Mutating a minibinder against a Swt1-like HEPN domain protein

The target is a Swt1-like HEPN domain-containing protein from Actinomycetes, and the sequence used may be one domain of it. Its site is largely helical, a hydrophobic surface bordered by charged side chains and the end of the chain.

Target sequence: MSDVSSLREWLFKGLTVEAALNDLESDGIAVRASTDPHALQRVMPLEDFSADLRASAMKALPAYLAFHVFENSAREVVSERLAEKLGPEWWDQAASIKLKGKVEGRQKSEGRDRWHMRRGATEIYYTDFGDLASLIQNNWEHFEDLFPDINWVVSRFDELEKSRNIVAHNNLLEAHEVGRITLYLRDWVRQVG

Starting 63-residue minibinder: MRTLRETERELWRQARRAKRRGRSPSFILLIAFIIAMEYFGDDPEGVLEFVLDFEEEFFGEED

Here is the predicted structure of the unmutated complex.
Amino acid sequence: MSDVSSLREWLFKGLTVEAALNDLESDGIAVRASTDPHALQRVMPLEDFSADLRASAMKALPAYLAFHVFENSAREVVSERLAEKLGPEWWDQAASIKLKGKVEGRQKSEGRDRWHMRRGATEIYYTDFGDLASLIQNNWEHFEDLFPDINWVVSRFDELEKSRNIVAHNNLLEAHEVGRITLYLRDWVRQVG
Amino acid sequence: MRTLRETERELWRQARRAKRRGRSPSFILLIAFIIAMEYFGDDPEGVLEFVLDFEEEFFGEED
Repeated sequence: MSDVSSLREWLFKGLTVEAALNDLESDGIAVRASTDPHALQRVMPLEDFSADLRASAMKALPAYLAFHVFENSAREVVSERLAEKLGPEWWDQAASIKLKGKVEGRQKSEGRDRWHMRRGATEIYYTDFGDLASLIQNNWEHFEDLFPDINWVVSRFDELEKSRNIVAHNNLLEAHEVGRITLYLRDWVRQVG
Repeated sequence: MRTLRETERELWRQARRAKRRGRSPSFILLIAFIIAMEYFGDDPEGVLEFVLDFEEEFFGEED
């Protein structure tokens, strides 16, 4: 699915699955270490979620959308810059052993839940905010012209990760937090645009 | 940004510029989100509808 209705449905299902996983973990069931939230969407149609859960997800969707588009923008900046500087095999040169292991594990989990691989599926698409910050920090010489300093990047990615975790625990961000996230996105656009 | 029409025109101007400069769809959607937040602020459904409608129109048509 690659159209607009698919994006809207994907976002809504994604956030609803996160809320369901939070409910299970609050009951002491450890599901996130071994479960891809999007795999759960394949077996639970959106219509089966309660009206209260759907209403809560709608209120959180703007923040979730912001995290989604920002994370992908950051992945694209990092991968394009490192490929330019280090060549097509940049991942093996730039990623730490720890990061390679994390990504390999996520790829194996996704492969178990999806029987085919899309062309262009690369390691960078299995990274999160913390991983992206680590890539930038550990390869700073290739990014120093884009950003004012390394702490500018690290502090903003750390703040965004914390805000994402609030939403992932089925908590709404307050208006001032959404405003702050929006300012960080504007700063990002200014730096990389 | 005074009216919705003016806001949409500004978004399309910035989006087309970003596309000409080779920026990704995700970067362009960031711009749309920022502009939507500036106009709709306290209206989360307005923000979502603005961004998703823009995405459909901008990326659903060939330039």

The structures and all effects on binding are computational predictions, untested by any assay.

At the start, the binder's second helix lies across target Val69, Phe70, Leu185 and Val189. The preceding loop meets target Glu76 and Gly193, while the third helix runs past target Pro62 toward Leu7. Each trial mutates the running best binder and is compared with it.

Trial 1 makes Phe27Leu + Glu38Gly in the second helix, where Phe27 rests on target Val189, Val192 and Gly193 and Glu38 forms a salt bridge with target Arg186. Predicted affinity is far lower, and the variant cannot be placed reliably. Glycine removes a charge pair and may loosen the helix, although the two mutations are not separated here.

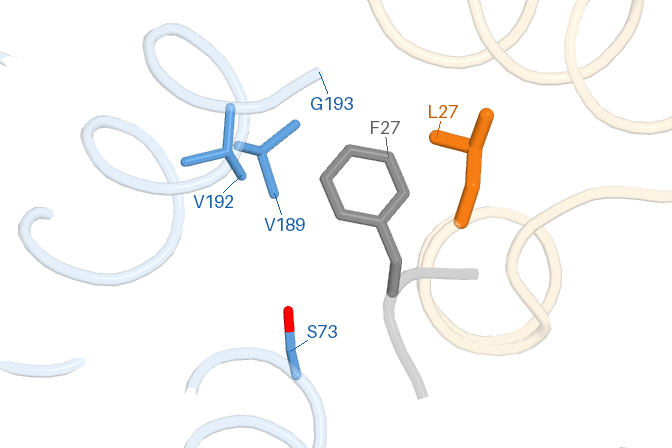
Phe27Leu overlaid on the earlier pose near target Val189, Val192 and Gly193, with the old side chain gray, the new one orange and target residues blue. Here and below, any dashes link polar atoms that lie close in one sampled model; the text follows the consensus of the predictions, so the two can differ.

Trial 2 introduces Pro44Ala + Leu52Pro in the third helix. Pro44 touches target Pro62, and Leu52 touches target Leu7 and Arg8. The pair is predicted to impair binding. The binder sits differently, with Ala44 against target Met58 and Pro62, and Pro52 against target Lys13. A proline within the helix plausibly distorts it.

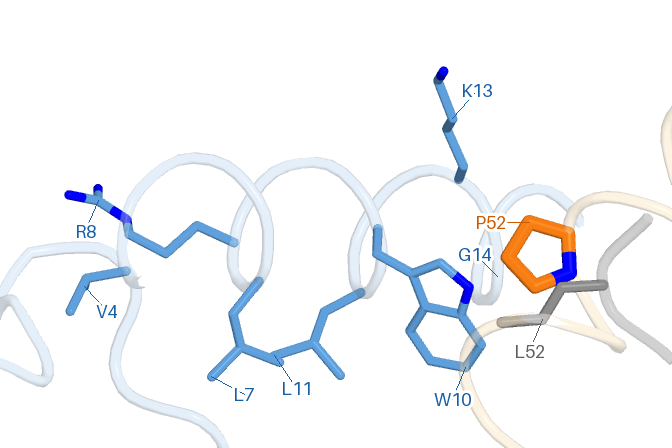
Leu52Pro with target Leu7, Arg8 and Lys13.

Trial 3 combines Leu30Asn + Glu55Met. Second-helix Leu30 sits among target Val69, Phe70, Leu185 and Val189, while third-helix Glu55 meets target Val4 and Leu7. Predicted affinity falls sharply, and no dependable arrangement emerges. Burying a polar amide among hydrophobic side chains is a likely cost, though Met55 may contribute.

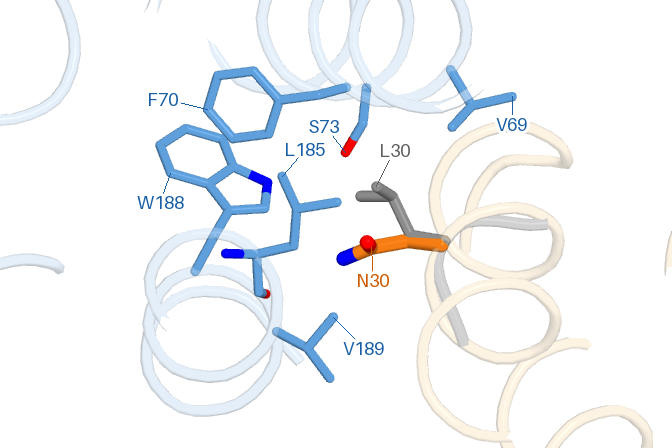
Leu30Asn overlaid on the earlier pose, with target Val69, Phe70, Leu185 and Val189.

Trial 4 is Ser24Lys, at a loop serine that hydrogen-bonds to target Glu76. It is predicted to impair binding greatly, leaving the binder's position uncertain. Although lysine could in principle pair with glutamate, this spot probably needs a short hydrogen-bond donor.

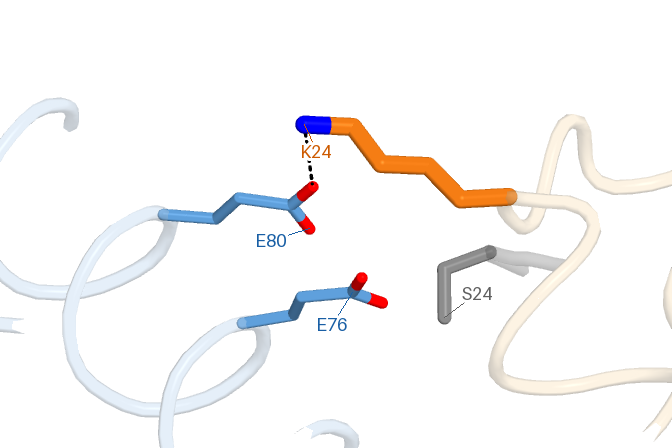
Ser24Lys with target Glu76 and Glu80.

Trial 5 makes Glu38Ile + Leu52Gly, replacing the partner of target Arg186 and the leucine against target Leu7 and Arg8. Predicted affinity is lower. Ile38 rests on target Thr182 without a salt bridge, and Gly52 only grazes target Val4 and Arg8. Binder Glu10 gains a salt bridge to target Arg190, but this apparently cannot offset the lost charge pair and packing.

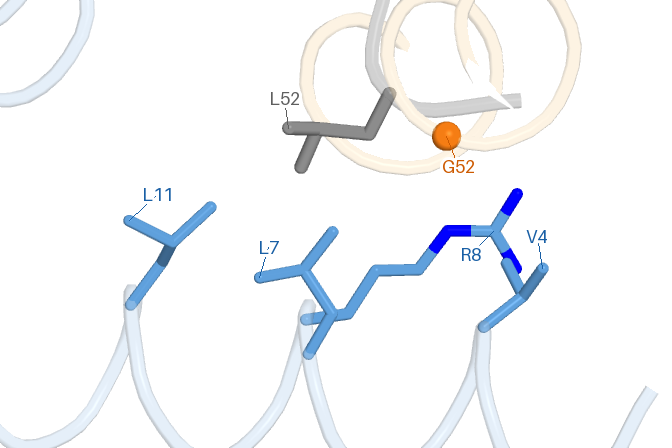
Leu52Gly with target Val4, Leu7 and Arg8.

Trial 6 pairs Arg23Val + Glu55Tyr. Loop residue Arg23 hydrogen-bonds to the backbone of target Gly193, and Glu55 lies against target Val4 and Leu7. Predicted affinity is much lower, with no trustworthy placement. The valine side chain cannot supply that hydrogen bond, though the bulky tyrosine may also be responsible.

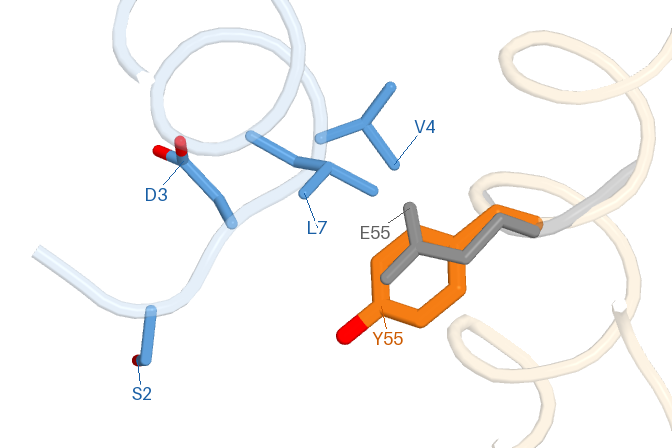
Glu55Tyr overlaid on the earlier pose, with target Val4 and Leu7.

Trial 7 introduces Arg21Glu + Leu52Phe. First-helix Arg21 just brushes target Gly193, while Leu52 contacts target Leu7 and Arg8. The pair is predicted to improve binding and replaces the starting design as the running best. Glu21 has no persistent contact, Phe52 lies on target Leu7, and binder Arg23 adds a hydrogen bond to the backbone of target Val192. The aromatic ring may suit this hydrophobic edge, but neither mutation is tested alone.

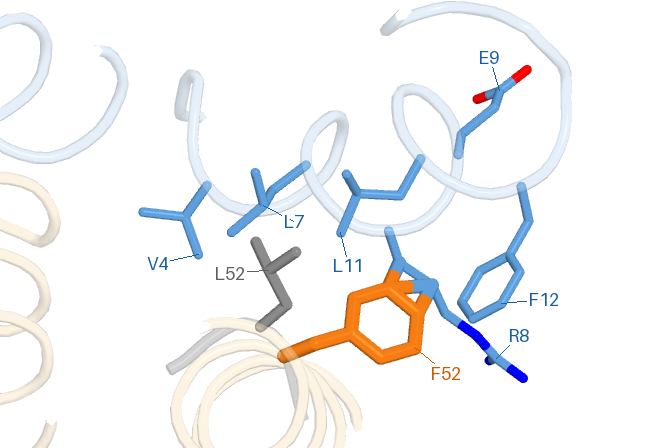
Leu52Phe with target Leu7, Arg8 and Leu11.

Trial 8 makes Ser26Asn + Pro44Ala. Second-helix Ser26 touches target Asn72, and Pro44 meets target Lys59 and Pro62. Predicted affinity is higher, and both mutations are carried forward. Asn26 reaches target Asn72, Ser73 and Glu76, hydrogen-bonding to the last, while Ala44 keeps the proline's partners. The added hydrogen bond is a plausible cause, though alanine may share the credit.

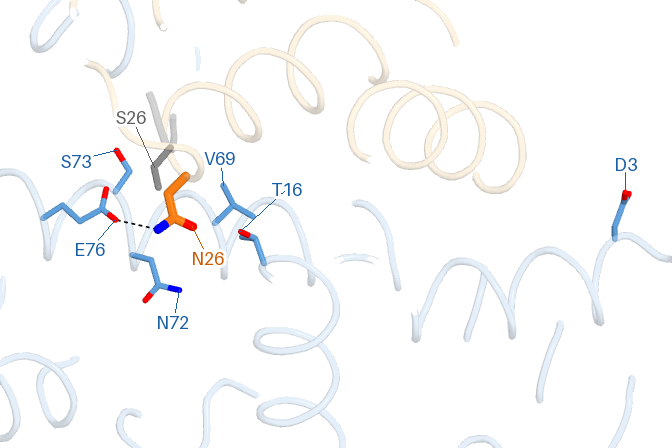
Ser26Asn with target Asn72, Ser73 and Glu76.

Trial 9 combines Arg23Leu + Ala44Met. Arg23 bonds to the backbone of target Val192 and Gly193, and Ala44 sits against target Lys59 and Pro62. The combination is predicted to impair binding severely, and the binder finds no reliable position. Lost hydrogen bonds, crowding by methionine, or both could explain this.

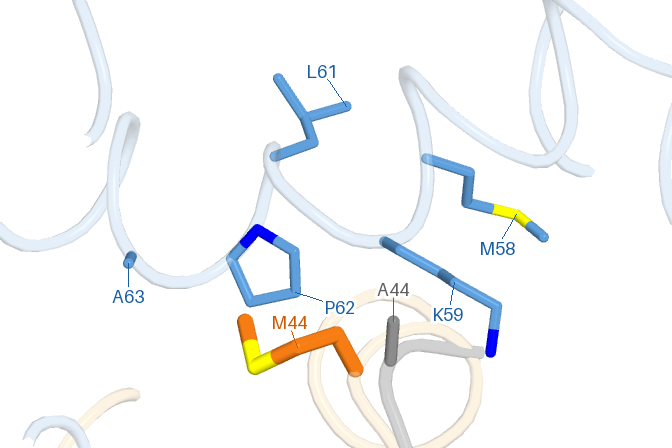
Ala44Met overlaid on the earlier pose, with target Lys59 and Pro62.

Trial 10 is Met37Gln + Leu48Ile. Second-helix Met37 touches target Ile181, and third-helix Leu48 touches target Leu7, Leu61 and Pro62. Predicted affinity is about the same, so the running best stands. The binder shifts, bringing Gln37 to target Val178 and Thr182, and Ile48 to target Met58, Leu61 and Pro62. Contacts gained and lost seem to balance.

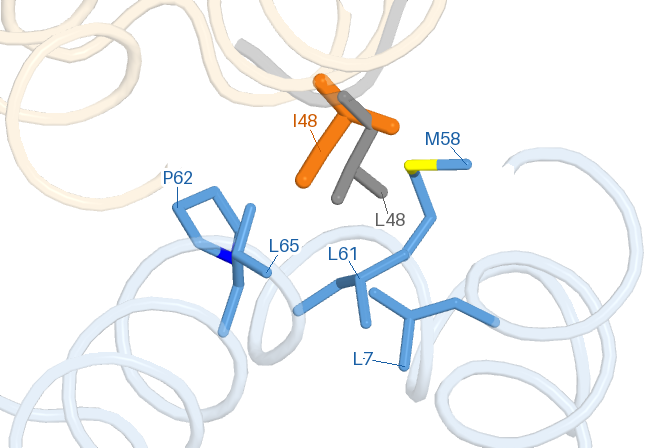
Leu48Ile with target Met58, Leu61 and Pro62.

Trial 11 makes Asn26Thr + Ile31Val in the second helix, where Asn26 bonds to target Glu76 and Ile31 rests on target Val189. Predicted binding is essentially unchanged, and neither mutation is kept. Thr26 retains the hydrogen bond and Val31 the hydrophobic contact, suggesting that similar chemistry serves at both positions.

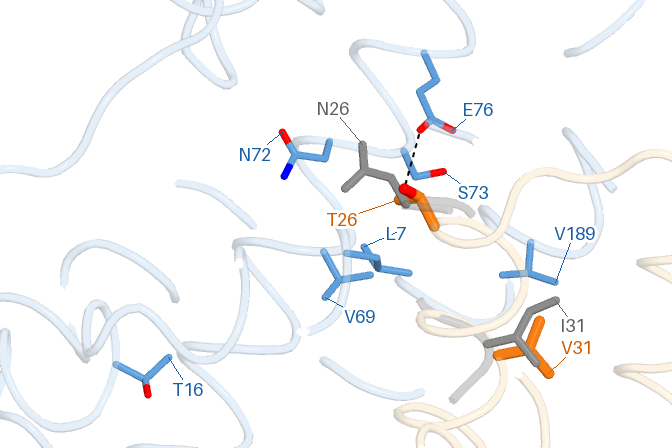
Asn26Thr + Ile31Val with target Asn72, Ser73, Glu76 and Val189.

Trial 12 is Glu49Arg, at a third-helix position with no lasting target contact. Predicted affinity stays level, and the running best is retained. Arg49 only skims target Leu7, so the charge reversal probably lies too far outside the interface to matter.

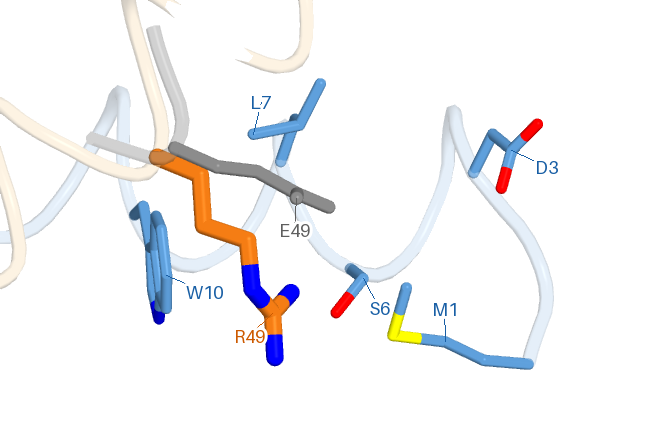
Glu49Arg with target Asp3, Leu7 and Trp10.

Trial 13 makes Arg23Leu alone, at the arginine bonded to the backbone of target Val192 and Gly193. Predicted affinity is far lower, and the complex has no dependable geometry. This mutation is therefore enough to account for trial 9. Arginine probably anchors the loop at the target's chain end through hydrogen bonds that leucine and valine side chains cannot make.

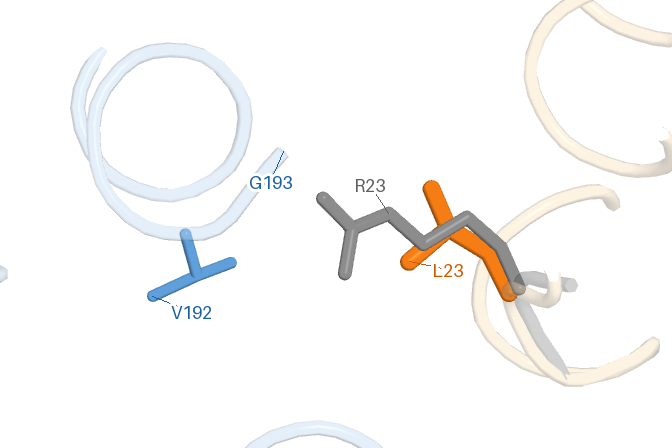
Arg23Leu overlaid on the earlier pose, with target Val192 and Gly193.

Trial 14 introduces Arg2Met + Phe27Leu. Loop residue Arg2 has no stable contact, while Phe27 covers target Val189, Val192 and Gly193. The pair is predicted to improve binding and joins the running best. Met2 stays clear of the target, Leu27 keeps both target valines, and binder Arg23 loses its bond to target Val192. These contacts do not explain the gain. Leucine's acceptability here points to Glu38Gly as the liability in trial 1, although the surrounding sequence differs.

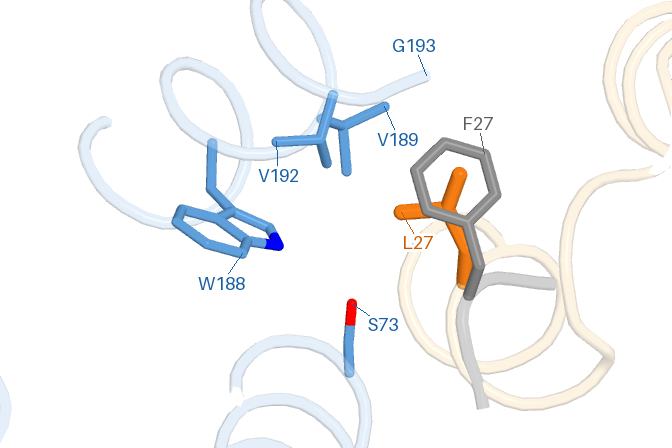
Phe27Leu with target Val189, Val192 and Gly193.

Trial 15 is Glu21Lys, at a first-helix glutamate that now grazes target Gly193. Predicted affinity is higher, and the mutation is kept. Lys21 touches the same glycine just as lightly, while binder Arg23 regains its bond to target Val192. Lysine might suit the target's terminal carboxylate, but the gain in trial 7 came with the opposite change in charge, so the reason remains uncertain.

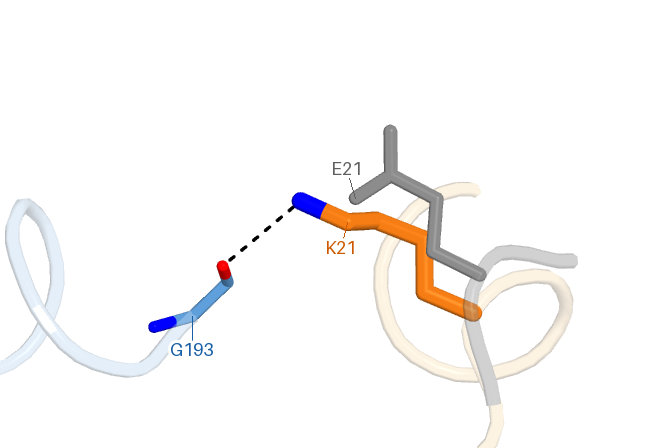
Glu21Lys with target Gly193.

The overall best design carries Arg2Met + Arg21Lys + Ser26Asn + Phe27Leu + Pro44Ala + Leu52Phe. Its predicted affinity is far higher than that of the starting design, and its interface is modelled with confidence.

Final sequence: MMTLRETERELWRQARRAKRKGRSPNLILLIAFIIAMEYFGDDAEGVLEFVFDFEEEFFGEED

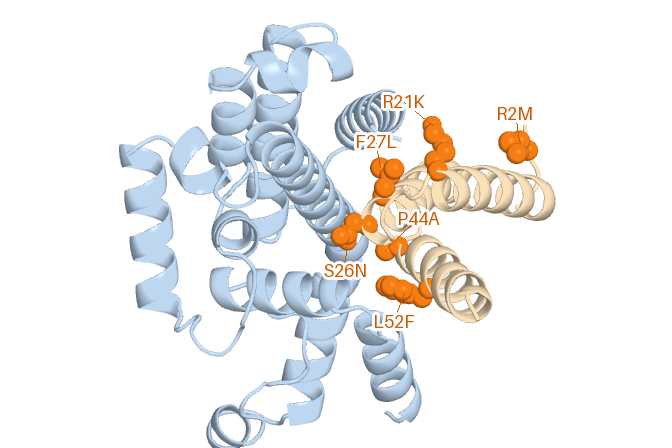
The final complex, with the target pale blue, the binder pale orange and side chains that differ from the start as orange spheres.

The predictions favor a hydrophobic face on the binder's second helix, where Leu27, Leu30, Ile31, Phe33 and Ile34 cover the target surface around Leu65, Phe70, Leu185 and Val189. Polar anchors border this face: arginine at binder position 23 for the backbone of target Val192 and Gly193, serine at 24 and asparagine or threonine at 26 for target Glu76, and glutamate at 38 for target Arg186. The third helix contributes nonpolar side chains, with Ala44 and Leu48 near target Pro62, and Phe52 ending against target Trp10 and Leu11.

The clearest changes to avoid are a hydrophobic replacement for binder Arg23 and lysine at 24. On the weaker evidence of paired mutations, the predictions also disfavor a polar residue at 30, loss of the acid at 38, and proline or glycine at 52.